Mutating a nanobody against an HNH nuclease domain-containing protein

The target is an HNH nuclease domain-containing protein.

Target sequence: MIGGPNEMNKRKRRDDALYRKNRLPAYERAGGLCENCGAPAAEIHHIVFRSHCGTSDLDNLIVLCRDCHERAHGPDAKSMRERFKQIRREDSYV

Starting nanobody, numbered sequentially along the chain: EVQLLESGGGEVQPGGSLRLSCAASGFTLDDYLMSWYRQAPGKQREWVSTIWIDGSTSYAESVKGRFTISRDNAKNTLYLQMSSLRAEDTAVYYCAKAERTRVRGRIVREWYWGQGTLVTVKP

Here is the predicted structure of the unmutated complex.
């Protein structure tokens, strides 16, 4: 995915900085609640996993409660990802 | 100008029922995500239930099967029907409106809260 070690480190540093920049905006967008079910927020989830080259852009972040976050890493991961992508597509209408 | 006025709280015996109302003014209720929260003495405010714009609903595990959120668009009013009430349901119940707005290119979800209505379930 990423080139040699120097390029991998540079991309990782850029994404870590992007994540730090976007944490508060992601929580503010969610209003402190799970964007999937409405329960109190617990974690920020990458819709496309970082292991699958997902970045920390706001359109790839979703705020979830603990239960929904666990489900997003379980057997329902694929269907939940499609729902999260739909939620982010609906942002364009705000 | 947004106002949320809860009512319907009171004292009830265990196993009893109450219906809480939240009269909304300054906005059309079914255009927004609406929620109920509650706060027992000495505890953090706790989510109870949400109704989405499309009418779908979600509930905290502690109230599933006993509480029903609904709305009446003609009356611009949100409801929480509570049944099989227990002592642990004693709390001040709050109606909440969520609104998404775009501020300098960022989406922000803002919350507006009512003043609450007290539900007391006697032992």
């Amino acid at each position: 995915m990423i080139g040699g070690p120097n390029e991998m480190n540079k991309r990782k540093r850029r994404d870590d900085a992007l994540y730090r920049k976007n944490r508060l905006p992601a929580y503010e967008r969610a209003g402190g609640l799970c964007e999937n079910c409405g329960a109190p927020a617990a974690e920020i989830h990458h819709i496309v996993f970082r292991s699958h080259c997902g970045t920390s852009d706001l359109d790839n972040l979703i705020v979830l409660c603990r239960d929904c976050h666990e489900r997003a890493h379980g057997p329902d991961a694929k269907s939940m990802r499609e729902r999260f992508k739909q939620i982010r597509r609906e942002d364009s209408y705000v | 100008e947004v106002q949320l006025l809860e009512s319907g709280g009171g004292e009830v015996q265990p196993g009893g029922s109450l219906r809480l109302s939240c009269a909304a003014s300054g906005f059309t209720l079914d255009d927004y995500l609406m929620s109920w929260y509650r706060q027992a003495p000495g505890k953090q405010r706790e989510w109870v239930s949400t109704i989405w714009i499309d009418g779908s609903t979600s509930y905290a595990e502690s109230v599933k099967g006993r509480f029903t959120i609904s709305r009446d668009n003609a009356k611009n009013t949100l409801y929480l029907q509570m049944s099989s009430l227990r002592a642990e349901d004693t709390a001040v119940y709050y109606c909440a409106k969520a609104e998404r707005t775009r501020v300098r290119g960022r989406i922000v979800r803002e919350w507006y809260w009512g003043q609450g209505t007290l539900v007391t379930v006697k032992p």

All structures and outcomes described here are computed predictions, and none has been checked by experiment.

What does p.Arg102Gln, in the binder's CDR3 loop, do? Predicted affinity falls. Arg102 hydrogen-bonds to the backbone of target Asp91 and Val94, at the end of the target chain. Glutamine is shorter and uncharged, so it may serve these backbone groups less well, but the mutant cannot be placed reliably enough to tell.

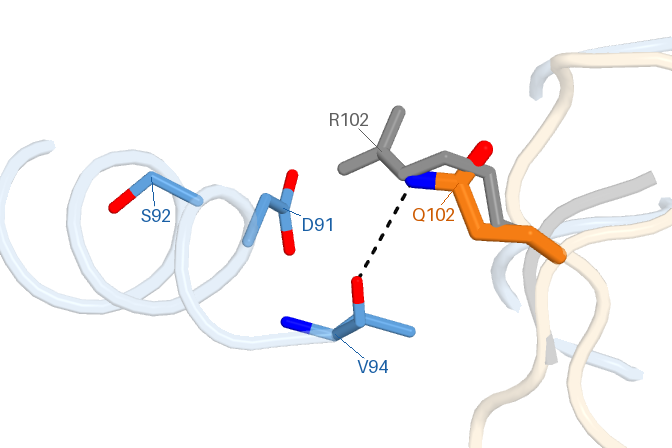
The p.Arg102Gln site near target Asp91, Ser92 and Val94, with the old side chain gray, the new one orange and target residues blue. The close-ups each come from a single predicted structure, whose polar contacts are dashed; some don't hold up in repeat predictions, and the text doesn't count them.

How does p.Ile107Pro, further along CDR3, fare? This mutant is predicted to bind worse. Ile107 rests against target Arg29, Asp91 and Val94, whereas proline reaches only Asp91. Nearby, binder Arg109 loses its backbone hydrogen bond with target Glu28. Proline probably covers too little surface and constrains the loop, and new contacts such as a salt bridge from binder Arg100 to target Glu90 do not compensate.

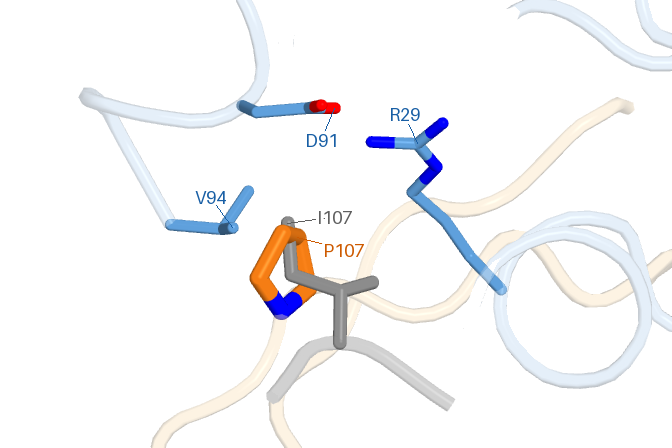
The p.Ile107Pro site with target Arg29, Asp91 and Val94.

What follows from exchanging one positive CDR3 residue for another with p.Arg100Lys? Predicted affinity increases, and the mutation enters the parent sequence, the design on which the following mutants are built. Like arginine, lysine forms a salt bridge with target Asp91, touches Val94 and lies near the positive Arg88. Its smaller charged group may be easier to accommodate there, but the contacts show no clear cause. The only gain is distant, where binder Ser58 settles against target Cys37.

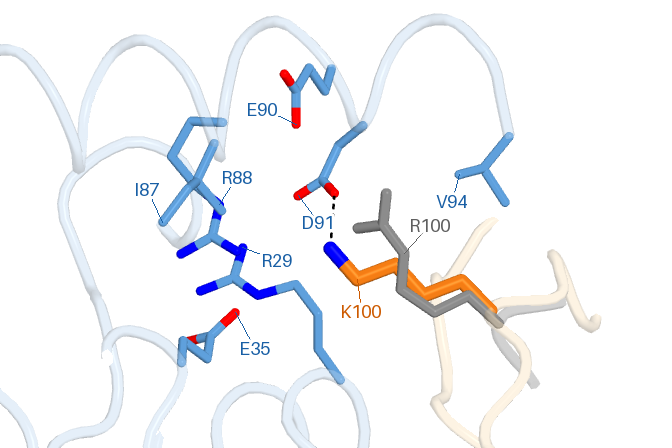
The p.Arg100Lys site among target residues including Arg88, Asp91 and Val94.

How does the complex respond to p.Arg109Tyr in CDR3? The modelled interaction gets much weaker. Arg109 lies along target Ala30, Gly31 and Leu33, and its backbone hydrogen-bonds to that of Glu28. Tyrosine contacts Arg29, Ala30 and Gly31 but loses the backbone bond, which suggests that fitting the ring displaces this stretch of the loop. A new salt bridge between binder Arg106 and target Glu28 does not rescue it.

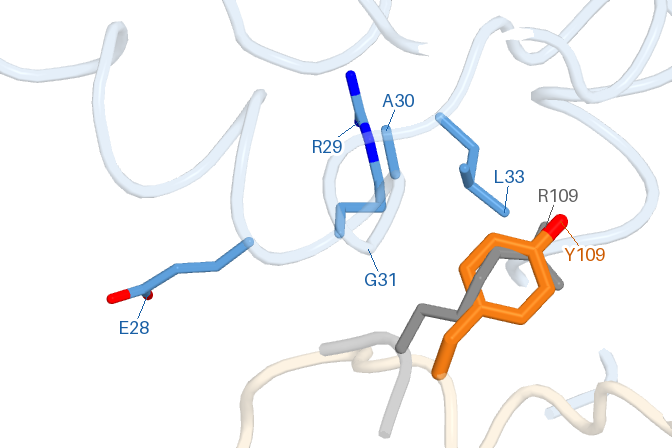
The p.Arg109Tyr site beside target Glu28, Arg29, Ala30 and Gly31.

What happens in CDR2 with p.Ser58Lys? Predicted affinity falls sharply. Ser58 touches target Cys37 and hydrogen-bonds to its backbone. Lysine keeps the touch without the bond and extends to target Cys68 and Asp67, forming a salt bridge with the latter but approaching the positive Arg71. The binder also shifts, and its framework residue Trp47 leaves target Pro40. Repulsion and the altered pose may together outweigh the salt bridge.

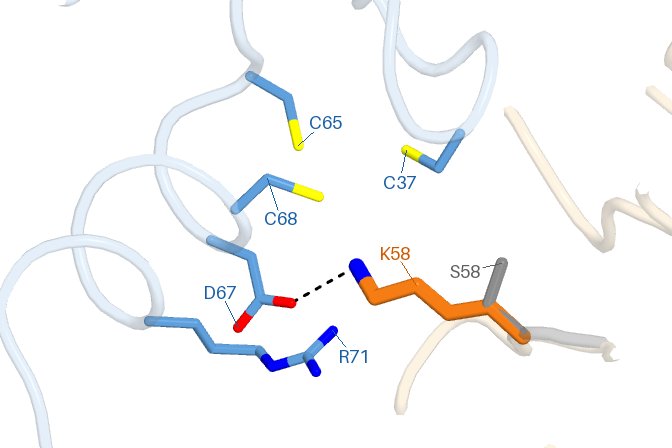
The p.Ser58Lys site with target Cys37, Asp67, Cys68 and Arg71, the old binder laid onto the new pose.

What is the effect of p.Trp52Thr, also in CDR2? It is predicted to stabilize the complex, and Thr52 joins Lys100 in the parent sequence. Tryptophan spreads over the target loop from Glu35 to Gly38, while threonine touches only Cys37. However, binder Thr50 now meets target Gly38 and hydrogen-bonds to its backbone. Removing the large ring plausibly lets CDR2 sit closer, trading broad contact for a well-placed polar one.

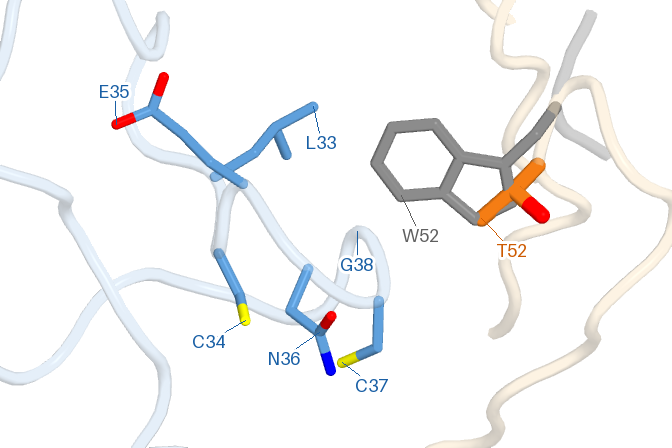
The p.Trp52Thr site against the target loop from Leu33 to Gly38.

Does p.Ile107Met in CDR3 make a difference? Yes, predicted affinity decreases. Methionine touches the same target residues as isoleucine, namely Arg29, Asp91 and Val94, so the contacts do not explain the result. One possibility is that its flexible chain costs more to hold still than the compact, branched isoleucine.

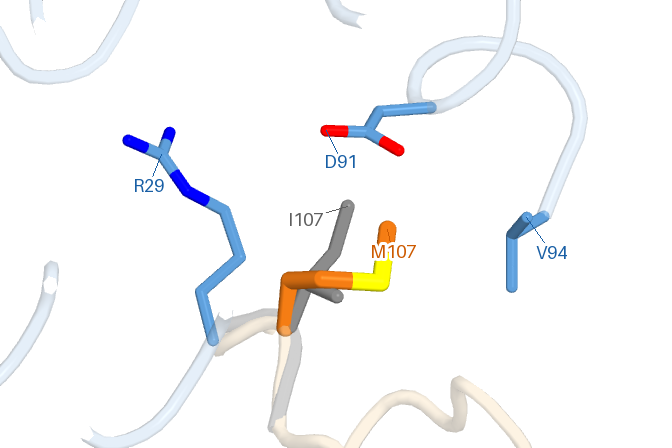
The p.Ile107Met site with target Arg29, Asp91 and Val94.

How does the CDR2 mutant p.Ser58Arg compare with the parent sequence? It is predicted to bind about as well, and serine stays. Arginine remains against target Cys37 but gives up the hydrogen bond to its backbone. Unlike lysine, it shows no close approach to target Arg71, which may matter, although the contacts do not reveal what makes up for the missing bond.

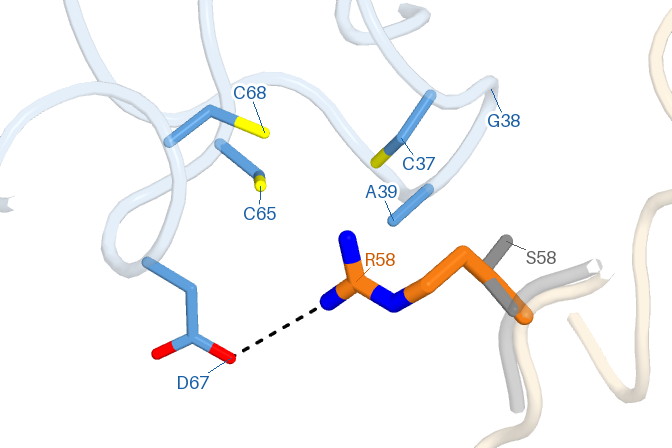
The p.Ser58Arg site near target Cys37, Asp67 and Cys68.

What does p.Thr52Phe do in CDR2? It is predicted to destabilize the complex greatly. Phenylalanine keeps threonine's contact with target Cys37 and adds Asn36, but binder Thr50 loses its hydrogen bond to target Gly38, and binder Arg102 no longer rests on target Val94. As with the original tryptophan, a bulky side chain here seems to keep Thr50 from its partner.

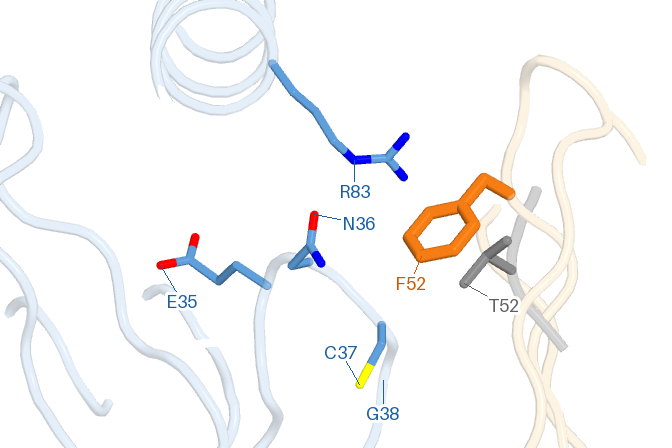
The p.Thr52Phe site with target Asn36, Cys37 and Gly38.

And what of p.Ser58Val in the same loop? The mutant is predicted to bind far worse. Valine has a branched, nonpolar side chain with no hydroxyl, so it cannot reproduce serine's hydrogen bond to the backbone of target Cys37. Its shape may also fit poorly, but the modelled pose is too uncertain to show its contacts.

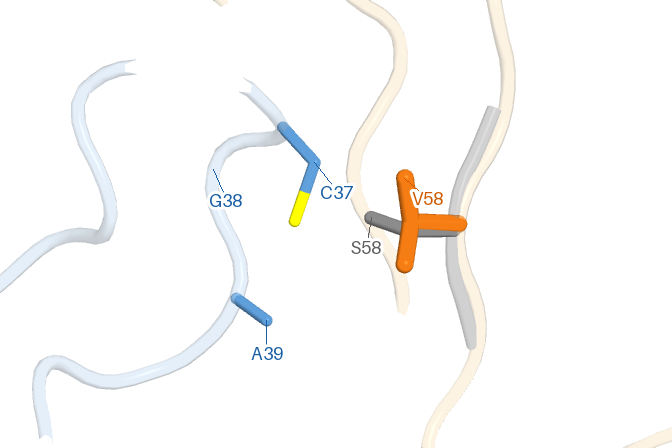
The p.Ser58Val site with target Cys37, Gly38 and Ala39, the mutant laid onto the earlier design's pose.

What comes of placing an aromatic ring in CDR3 with p.Ile107Tyr? Predicted affinity decreases steeply. No dependable arrangement of the complex emerges, so tyrosine's contacts are unknown. The spot that isoleucine occupies among target Arg29, Asp91 and Val94 appears selective for shape, since proline, methionine and tyrosine all fall short there.

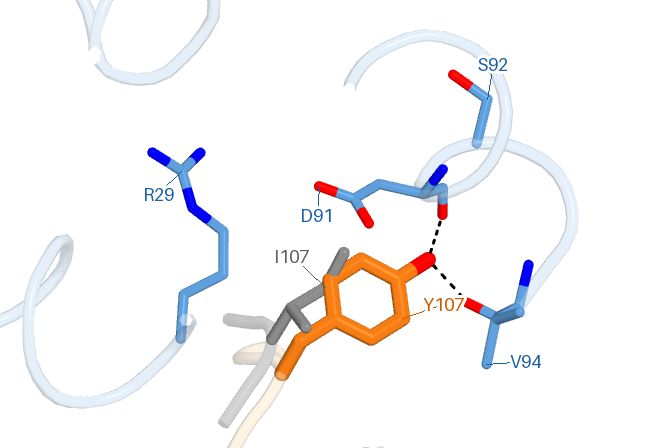
The p.Ile107Tyr site near target Arg29, Asp91, Ser92 and Val94.

Where does p.Ser58Gly in CDR2 lead? The modelled interaction becomes far weaker. Serine's hydrogen bond and contact with target Cys37 disappear, and glycine makes no lasting contact in their place. Binder Thr52 also comes away from Cys37, and binder Arg102 stops leaning on target Val94. Glycine's extra backbone freedom may loosen the fit beyond its own position.

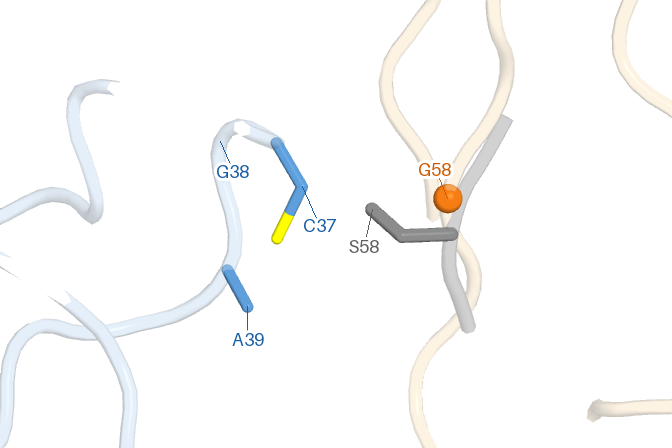
The p.Ser58Gly site with target Cys37, Gly38 and Ala39.

How does p.Thr50Trp, at the start of CDR2, affect the complex? It is predicted to be strongly destabilizing. Thr50 sits against target Gly38 and hydrogen-bonds to its backbone. A glycine lets a partner come very close, probably leaving too little room for tryptophan. This is an inference from the parent sequence's structure, because the mutant has no trustworthy pose.

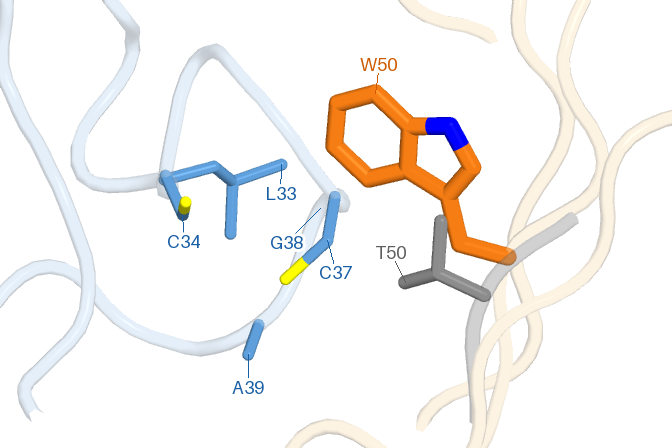
The p.Thr50Trp site near target Cys37, Gly38 and Ala39.

What does p.Trp111Leu, near the end of CDR3, do? Predicted affinity rises, and Leu111 is carried forward with Thr52 and Lys100. Tryptophan hydrogen-bonds to the backbone of target Gly31 and lies against target Leu33, whereas leucine only grazes Leu33. The binder's own Leu33 also loses contact with that target residue. These losses do not explain the gain, though the large ring may carry a cost in crowding that leucine avoids.

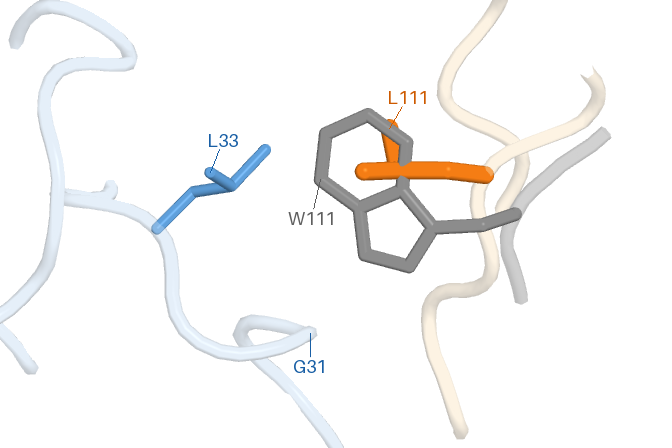
The p.Trp111Leu site with target Gly31 and Leu33.

What happens when p.Thr52Arg brings a positive charge to CDR2? This mutant is predicted to bind much worse. Arginine keeps the contact with target Cys37 and adds a hydrogen bond to the backbone of Asn36, but comes near the positive Arg71. Binder Thr50 switches from target Gly38 to Cys37, and binder Ser58 loses its bond to Cys37. Bulk at position 52 again seems to disturb its neighbors, perhaps with repulsion adding to the cost.

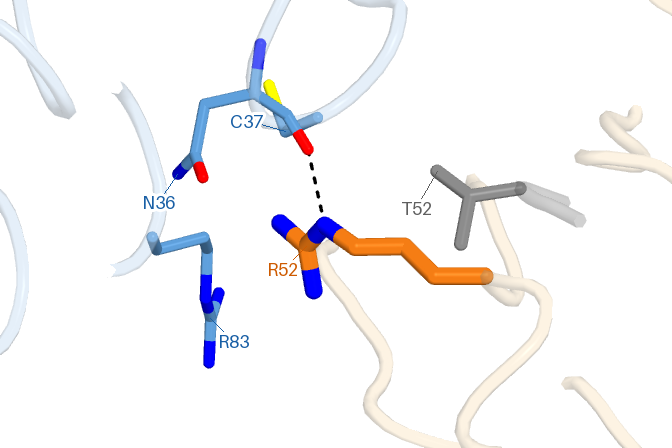
The p.Thr52Arg site with target Asn36, Cys37 and Arg83.

How does a negative charge in CDR2, from p.Ser58Asp, fare? There is a large fall in predicted affinity. Aspartate only brushes target Cys37 and loses serine's hydrogen bond, perhaps because a carboxylate cannot donate one. Binder Thr52 leaves Cys37, while binder Thr50 moves its bond there from target Gly38. Being small and polar is apparently not enough at position 58.

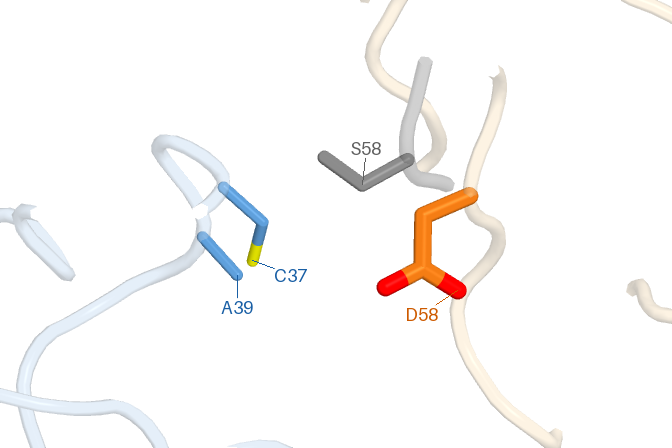
The p.Ser58Asp site with target Cys37 and Ala39.

What is the result of p.Arg109Leu in CDR3? The modelled interaction gets weaker. The backbone hydrogen bond moves from target Glu28 to Arg29, and the side chain keeps Ala30 while exchanging Gly31 for Leu33 and Glu35. In CDR2, Thr50 slips from target Gly38 to Cys37, and Ser58 loses its bond to Cys37. Leucine finds contacts of its own, but seemingly by shifting the binder out of its preferred alignment.

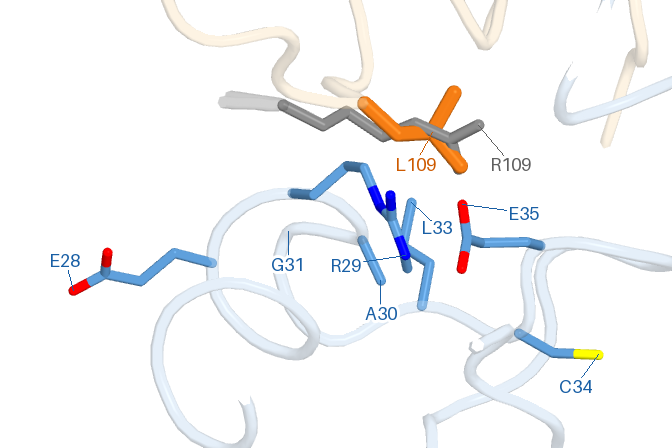
The p.Arg109Leu site near target Glu28, Arg29, Ala30, Leu33 and Glu35.

Does p.Arg102Lys in CDR3 change anything? It is predicted to destabilize the complex. Arginine hydrogen-bonds to the backbone of target Asp91 and Val94, while lysine touches and bonds to Val94 alone. Charge is preserved, so the likely difference is arginine's broad guanidinium group, which can bridge separate backbone oxygens. That reading also fits the result with glutamine.

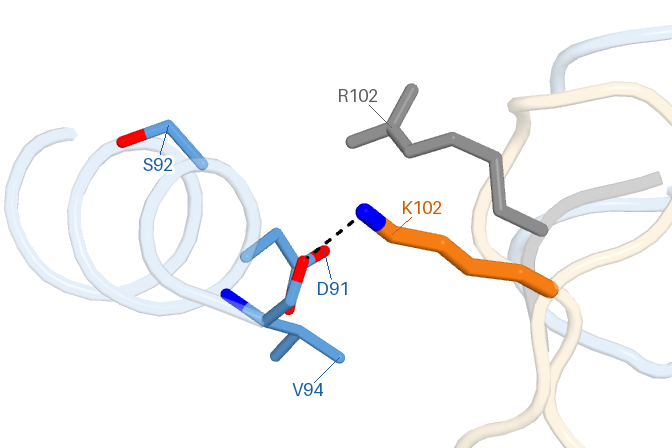
The p.Arg102Lys site with target Asp91, Ser92 and Val94.

How does CDR3 respond to p.Arg109Pro? Predicted affinity falls a long way. Proline still contacts target Ala30 and Gly31, but the backbone bond with Glu28 is gone, plausibly because proline has no amide hydrogen and restricts the chain. Binder Thr50 and Thr52 also lose their hold on target Gly38 and Cys37, respectively. A new salt bridge from binder Lys64 to target Asp67 does not offset this.

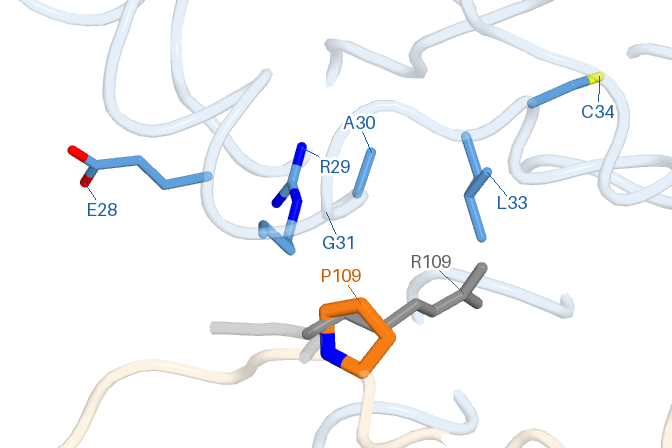
The p.Arg109Pro site near target Glu28, Ala30 and Gly31.

The best design overall combines p.Trp52Thr, p.Arg100Lys and p.Trp111Leu. It is predicted to bind far better than the starting nanobody, and its interface is modelled with confidence.

Final sequence: EVQLLESGGGEVQPGGSLRLSCAASGFTLDDYLMSWYRQAPGKQREWVSTITIDGSTSYAESVKGRFTISRDNAKNTLYLQMSSLRAEDTAVYYCAKAEKTRVRGRIVRELYWGQGTLVTVKP

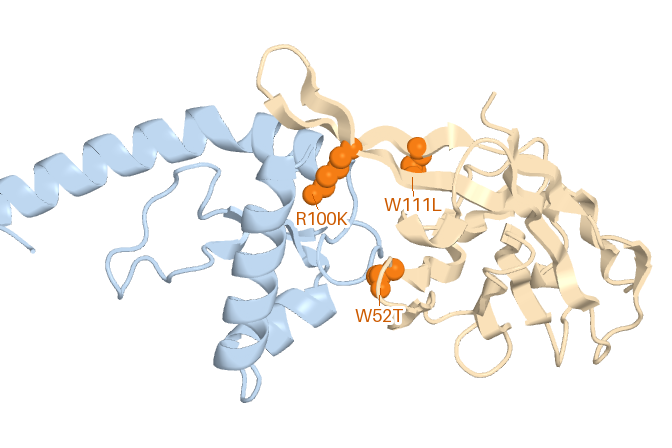
The whole final complex, with the target pale blue, the binder pale orange and the side chains that differ from the start as orange spheres.

The predictions favor a binder that meets the target loop around Cys37 and Gly38 with small, hydroxyl-bearing CDR2 side chains. Binder Thr50 and Ser58 hydrogen-bond to that backbone, and Thr52 appears to leave them room. Avoid bulk at positions 50 and 52. At 58, arginine is tolerated without benefit, while lysine, valine, glycine and aspartate all sharply lower predicted affinity. Binder Trp47 against target Ala39 and Pro40, binder Asp54 paired with target Arg83, and binder Arg106 against target Pro25 are also part of the interface, though no mutant tests them.

In CDR3, the predictions favor lysine at 100 for the salt bridge to target Asp91, arginine at 102 to span the backbone of target Asp91 and Val94, and isoleucine at 107 to fit against target Arg29, Asp91 and Val94. They also favor arginine at 109, with its backbone bonded to target Glu28, and leucine over tryptophan at 111. Avoid proline and tyrosine at 107 and 109, and be wary of any larger side chain or new salt bridge that comes at the expense of the existing fit to the target's backbone.